# Side-chain changes in a minibinder against a DUF4412 protein

The target was a DUF4412 domain-containing protein from Bacteroidota.

Target sequence: MKNVFIFILMLLSASTMSYSQQASLTIINKSEREMTTKVMQGTEKKSTLHKTVTIAPKGKELIYFSETGRYFTKTMAVLLSKDTLTLNDTLYSKGTPFEVIADSKRGYSNITMKFIVKESKKPILDGSFPITRKEYDEN

Starting binder sequence: MTEAERIGREIIEELKALFADYEATYKLKITREPLADGSTSVRVQVEASVLINGNEMTITRIPDFTE

The two are predicted to dock like this:
């Protein structure tokens, strides 16, 4: 059974990569848009900027964390392939808050998020909430 | 119950409380490997797959744990 060989190889690979000393977030951009994502530490009412990343269309980026805490994302997503700009070429969104554990005794969180845009006349980053440009620009 | 199982169950209960309002699944994997010195290496891994407003988020926790 060829599937057994693939399964065994995946298990061996996972075993060699099982120990992590850093908390991380991997953002996978499944869209055709370039995404500039601010990873904010804290709550929506009181937060500081942890990291800004630019994620190419269909690309991914890795963000590391040194502190246990509560985080959320704010994303600006722009269509870059058009010669003509429209009002729907840029969207701004806010993700649901999440907690990160970065503590040797409690372990280190390794989080993966897939960012998917439902393209339409009112494009939406799936699983998130639309925000204004002003809300995106604020710390 | 072993210490590894206790730690794994504690992490799962923590994640269940955090994601109580969401559809989620949880997996605990404990790996034991014998070492050349006769001791056993123990690894605890917890994975949560959580649906948040129609989108899946996965979280893996691997505590710094030795036996």
């Amino acid at each position: 059974m060829k599937n057994v060989f693939i399964f065994i190889l995946m298990l061996l690979s996972a075993s060699t990569m099982s120990y992590s000393q850093q908390a991380s977030l991997t953002i996978i951009n499944k869209s055709e848009r370039e995404m500039t994502t601010k990873v904010m530490q804290g709550t929506e009412k009181k937060s500081t900027l942890h990291k800004t990343v630019t994620i190419a269309p269909k690309g991914k980026e890795l963000i590391y964390f040194s502190e246990t805490g509560r985080y959320f994302t704010k994303t600006m997503a722009v269509l870059l392939s058009k010669d003509t700009l429209t009002l729907n070429d840029t969207l701004y969104s806010k993700g649901t808050p999440f907690e990160v554990i970065a503590d040797s005794k409690r372990g280190y969180s390794n989080i993966t998020m897939k960012f998917i845009v439902k393209e339409s006349k009112k494009p939406i980053l799936d699983g998130s909430f639309p925000i204004t440009r002003k809300e995106y620009d604020e710390n | 119950m072993t210490e590894a199982e206790r730690i794994g169950r504690e992490i799962i209960e923590e994640l269940k409380a955090l994601f109580a309002d969401y559809e989620a699944t949880y997996k605990l994997k404990i790996t034991r490997e014998p070492l050349a010195d006769g001791s056993t290496s123990v690894r605890v891994q917890v994975e949560a797959s959580v649906l948040i407003n129609g989108n899946e988020m996965t979280i893996t926790r691997i505590p710094d744990f030795t036996e």

All structures and binding effects here were predicted by a model, and experiments might show something different.

## Candidate 1: N55S

N55S left the binder about as likely to bind as the starting design, by the model. The change replaced an amide with a smaller hydroxyl side chain in the binder's third strand. Neither version could be placed reliably on the target, so there were no contacts to compare, and the starting design remained the baseline.

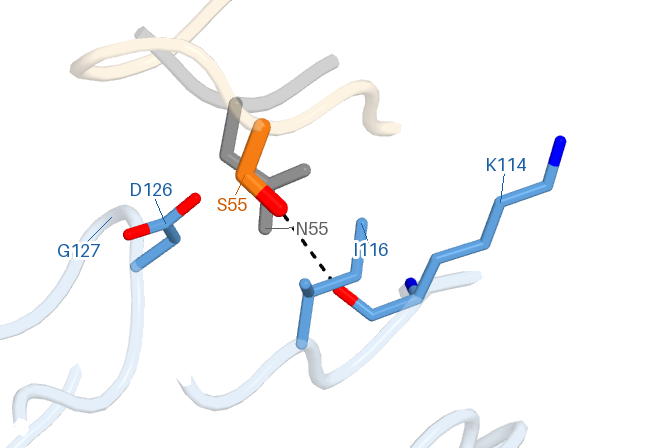
Close-up of N55S, with the old side chain in gray, the new one in orange, and target residues K114, I116, D126 and G127 in blue. These views use one predicted model apiece and draw its polar contacts as dashes; the discussion ignores those that don't recur across predictions.

## Candidate 2: T58V

The predicted effect of T58V was neutral. Threonine and valine both branch at the beta carbon, a shape that suits strands, so the change mainly removed a hydroxyl from the third strand. The binder still had no well-defined position on the target, and T58 stayed.

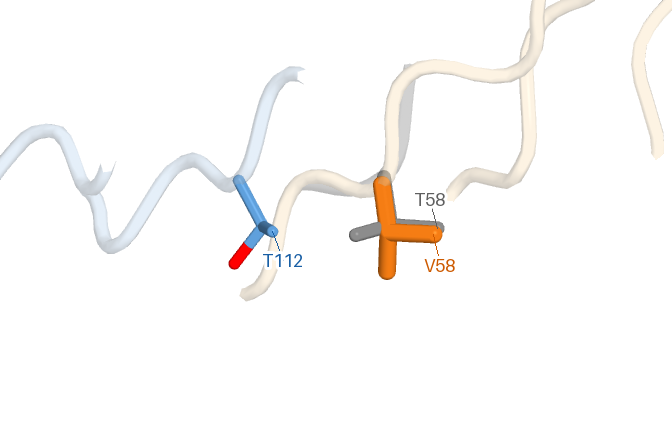
The binder's T58V change beside target T112.

## Candidate 3: E23P

E23P brought neither a predicted gain nor a loss, and was dropped. Proline restricts backbone motion and can stiffen a loop such as this one, but the binder's placement was uncertain with either residue.

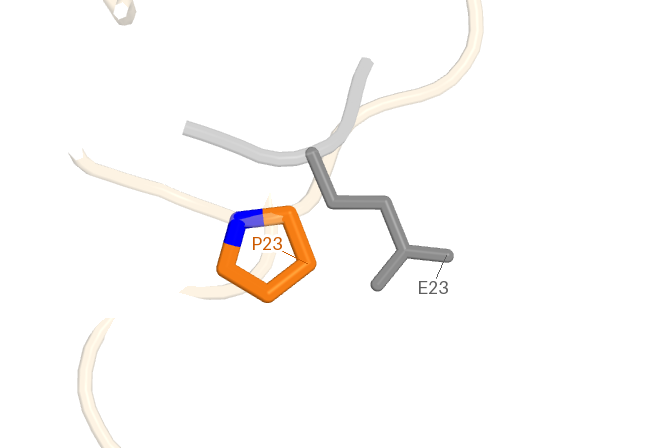
The E23P change, with no target residue near enough to draw.

## Candidate 4: P63L

With P63L, the binder was far more likely to bind, by the model. It now took up a definite position on the target, with L63 in its third strand resting against target G107.

Proline lacks a backbone NH and fits poorly into a regular strand, whereas leucine readily adopts an extended shape. The change may therefore have helped the strand line up with the target. Leucine also offered a nonpolar surface to lay against glycine, whose lack of a side chain leaves the backbone accessible. This candidate could not separate the benefit of removing proline from that of adding leucine. P63L became the baseline.

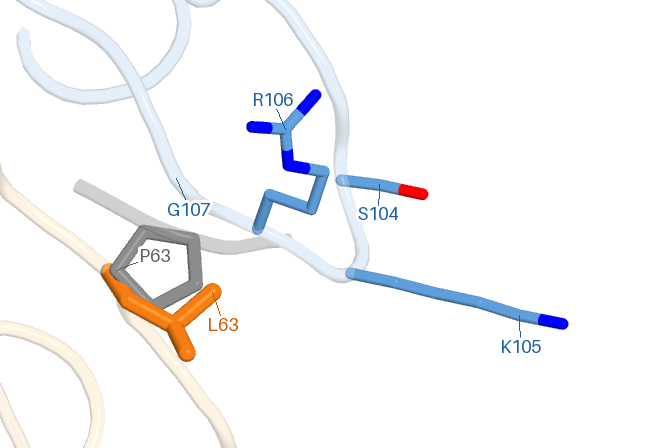
The binder's P63L change with target S104, K105, R106 and G107.

## Candidate 5: N55S

On the P63L baseline, N55S produced a predicted gain. Binder N55 had hydrogen-bonded to the backbone of target K114 and D126. The shorter serine kept the bond to K114 and lay against D126 instead of bonding to it.

Other contacts shifted too. Binder Y22 gained a hydrogen bond to target T96, binder I52 settled against target F129, and the backbones of binder N53 and target G127 formed a hydrogen bond. Binder R61 lost its packing with target G107. The smaller side chain plausibly let the neighboring loop fit more closely.

The same change had been neutral in the starting design, which suggested that it could help only once the binder had a settled position. The baseline became N55S/P63L.

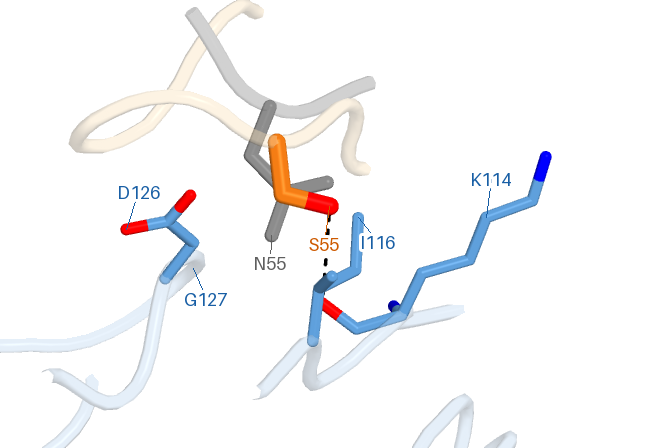
The binder's N55S change among target K114, I116, D126 and G127.

## Candidate 6: E23P

Added to N55S/P63L, E23P made no appreciable predicted difference. Neither glutamate nor proline kept a consistent contact with the target from this loop. Elsewhere, binder M57 came to lie against target F98, but that contact brought no evident advantage, and E23 was retained.

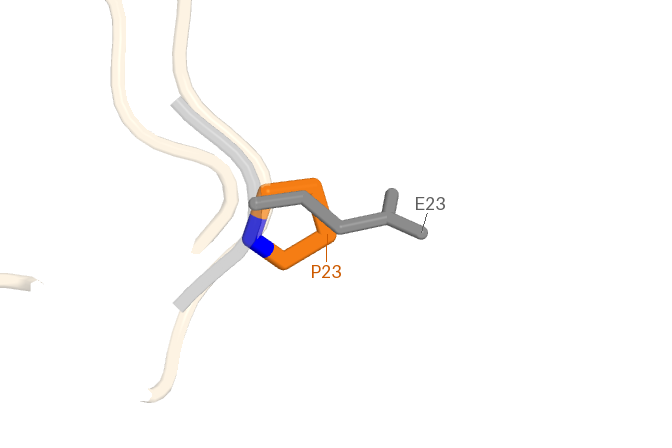
Close-up of E23P, with no target residue within drawing range.

## Candidate 7: E33T

By the model, E33T made binding neither more nor less likely. Threonine generally suits strands, but this position in the binder's first strand had no lasting contact with the target before or after the change. That probably explained why losing the charge mattered so little. The baseline stood.

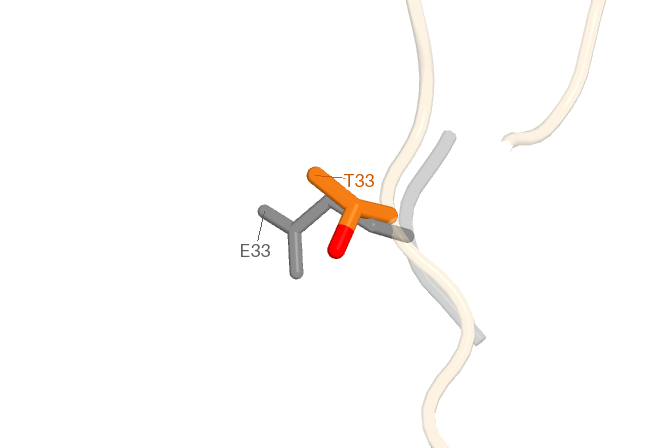
The E33T change, too far from the target for any of its residues to appear.

## Candidate 8: E56D

E56D had a neutral predicted effect and was not kept. Binder E56 had only grazed target T112 and K114. Aspartate, with the same charge on a shorter side chain, brushed those residues and M113, while binder S55 gained packing against target I116. Neither acid formed a salt bridge with K114, so shortening the side chain apparently put little at stake.

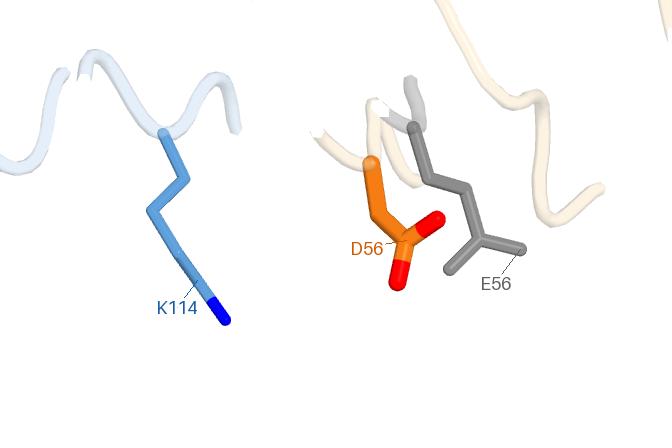
The binder's E56D change next to target K114.

## Candidate 9: L18E

The predicted effect of L18E was positive. In the binder's helix, L18 had made only glancing contact with target E99, whereas E18 hydrogen-bonded to that residue's backbone. Binder M57 also gained packing against target F98, and binder R61 regained it against target G107.

Charge alone would have argued against this change, since it brought the negative side chains of E18 and E99 close together. However, a carboxylate can accept a hydrogen bond from a backbone NH, which leucine's side chain cannot do. That bond and the added packing presumably outweighed the repulsion. The baseline became L18E/N55S/P63L.

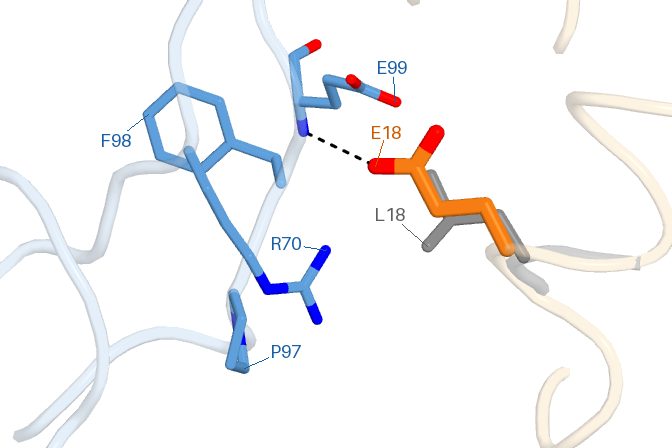
The binder's L18E change with target R70, P97, F98 and E99.

## Candidate 10: R61F

R61F caused a large predicted loss. Binder R61 had lain against target I101 and G107 and hydrogen-bonded to the backbone of target R106, despite the nearby positive charge of that residue. With phenylalanine, the binder could no longer be placed reliably at all.

Arginine combines a flexible hydrocarbon stem, useful for packing, with a tip that donates hydrogen bonds. A rigid phenyl ring could not supply that bond and may also have fitted the space poorly, although the two explanations could not be told apart. R61 stayed in the baseline.

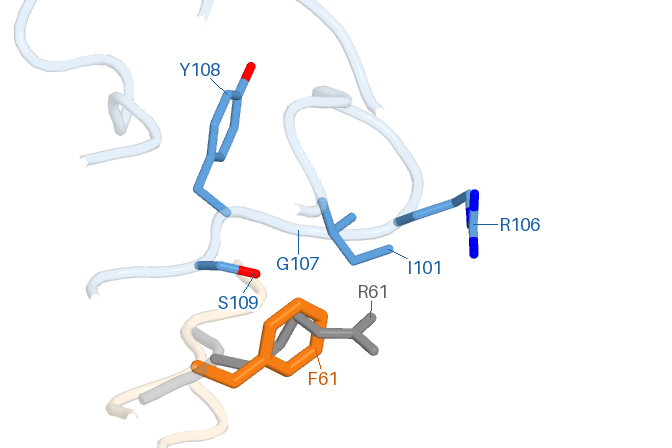
The binder's R61F change with target I101, R106, G107, Y108 and S109.

## Candidate 11: T58N

The T58N candidate was about as likely to bind as the baseline, by the model. Both threonine and asparagine made a backbone-to-backbone hydrogen bond with target T112. Because this bond used main-chain atoms, the side chain could apparently vary without disturbing it. The change was not carried forward.

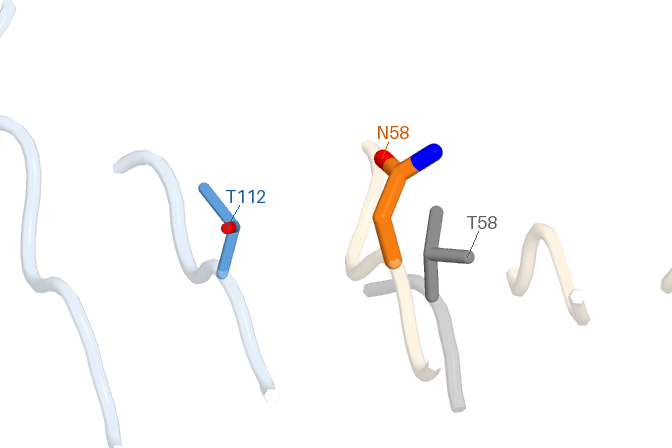
The binder's T58N change alongside target T112.

## Candidate 12: R43A

R43A left the prediction essentially unchanged, and the baseline stayed as it was. Neither arginine nor alanine engaged the target steadily from this site in the binder's second strand. The contrast with binder R61 suggested that an arginine's value depended on its particular contacts more than on the charge it added to the protein.

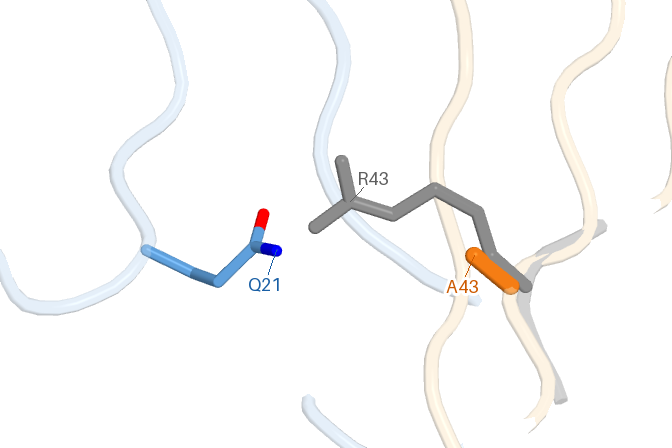
The binder's R43A change shown with target Q21.

## Candidate 13: I62L

No predicted gain or loss followed from I62L. The change moved the side chain's branch point while preserving its size and nonpolar character. The main-chain hydrogen bond between this third-strand position and target Y108 persisted, and I62 was kept.

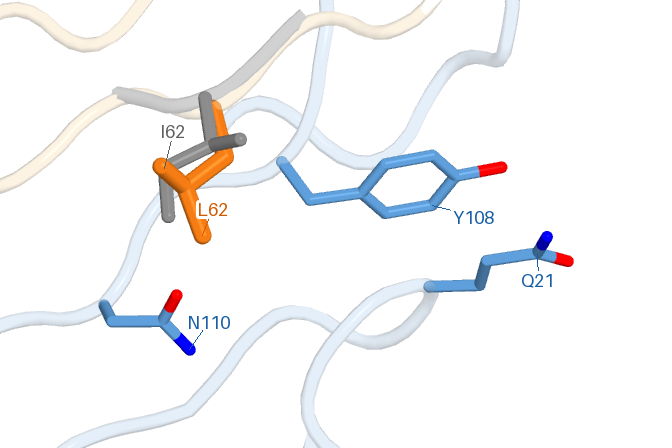
The binder's I62L change with target Q21, Y108 and N110.

## Candidate 14: I62A

For I62A, the predicted effect was neutral. Alanine removed most of the side chain, yet the backbone still bonded to that of target Y108. This tested the position more sharply than leucine had, since a site that depended on hydrophobic bulk should have suffered. Position 62 seemed to contribute mainly through its backbone. The baseline was unchanged.

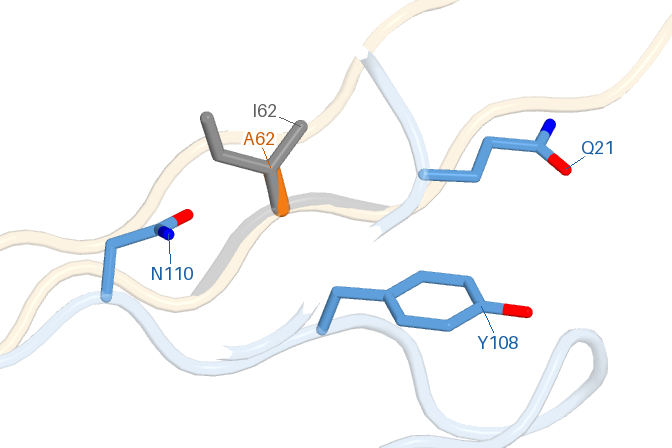
Close-up of the binder's I62A change near target Q21, Y108 and N110.

## Candidate 15: D64N

D64N did not noticeably alter the likelihood of binding, by the model. Binder D64, in the third strand, had hydrogen-bonded to target Q21, while the uncharged asparagine only brushed it. The bond apparently contributed little, as is common for polar contacts that compete with water. D64 remained.

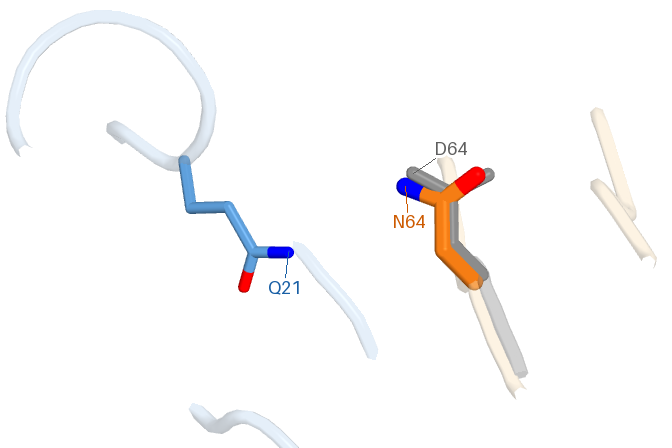
The binder's D64N change beside target Q21.

## Candidate 16: G54H

G54H came out level with the baseline in the predictions. In a binder loop, G54 had made faint contact with target I116 and D126, and histidine sat more fully against D126. The added contact may have been offset by the loss of glycine's backbone freedom, though the contacts alone did not explain the result. The change was not adopted.

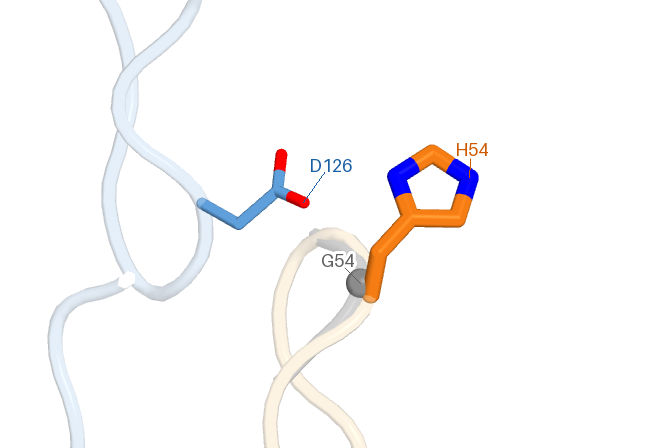
The binder's G54H change next to target D126.

## The final design: L18E/N55S/P63L

The best design overall carried L18E/N55S/P63L. By the model, it was far more likely to bind than the starting design, and its interface was predicted with confidence.

Final binder sequence: MTEAERIGREIIEELKAEFADYEATYKLKITREPLADGSTSVRVQVEASVLINGSEMTITRILDFTE

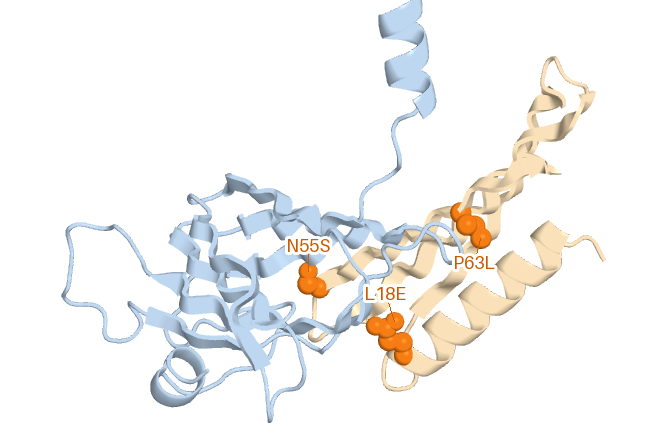
The whole final complex, with the target in pale blue, the binder in pale orange, and the side chains changed by L18E/N55S/P63L as orange spheres.

## What the predictions favored against this target

The predictions favored a binder strand paired with the target's backbone, with binder T58, T60 and I62 hydrogen-bonded to target T112, N110 and Y108, respectively. Side-chain identity mattered little where it was tested in this row: position 58 tolerated asparagine, and position 62 tolerated leucine or alanine.

The alternating positions supplied side-chain packing. Binder M57 lay against target F98, I111 and M113, and binder I59 against target I111, so nonpolar residues seemed suitable, although neither position was varied. Position 61 favored arginine, which could both pack against target I101 and G107 and bond to the backbone of R106. Position 63 favored leucine over proline, against target K105 and G107.

Around that core, the predictions favored polar side chains able to reach the target's backbone: a small serine at binder position 55 for target K114, and glutamate at position 18 for target E99. Further contacts went untested, including a salt bridge from binder E14 to target R106, a hydrogen bond from binder Y22 to target T96, and packing of binder I52 and N53 against target F129.

The residues to avoid, by the model, were proline at 63 and phenylalanine at 61. A nearby like charge was not sufficient reason to reject a residue, as binder E18 and R61 showed. The changes tried away from the interface, at binder positions 23, 33 and 43, or on its fringe, at 54, 56 and 64, offered no predicted gain.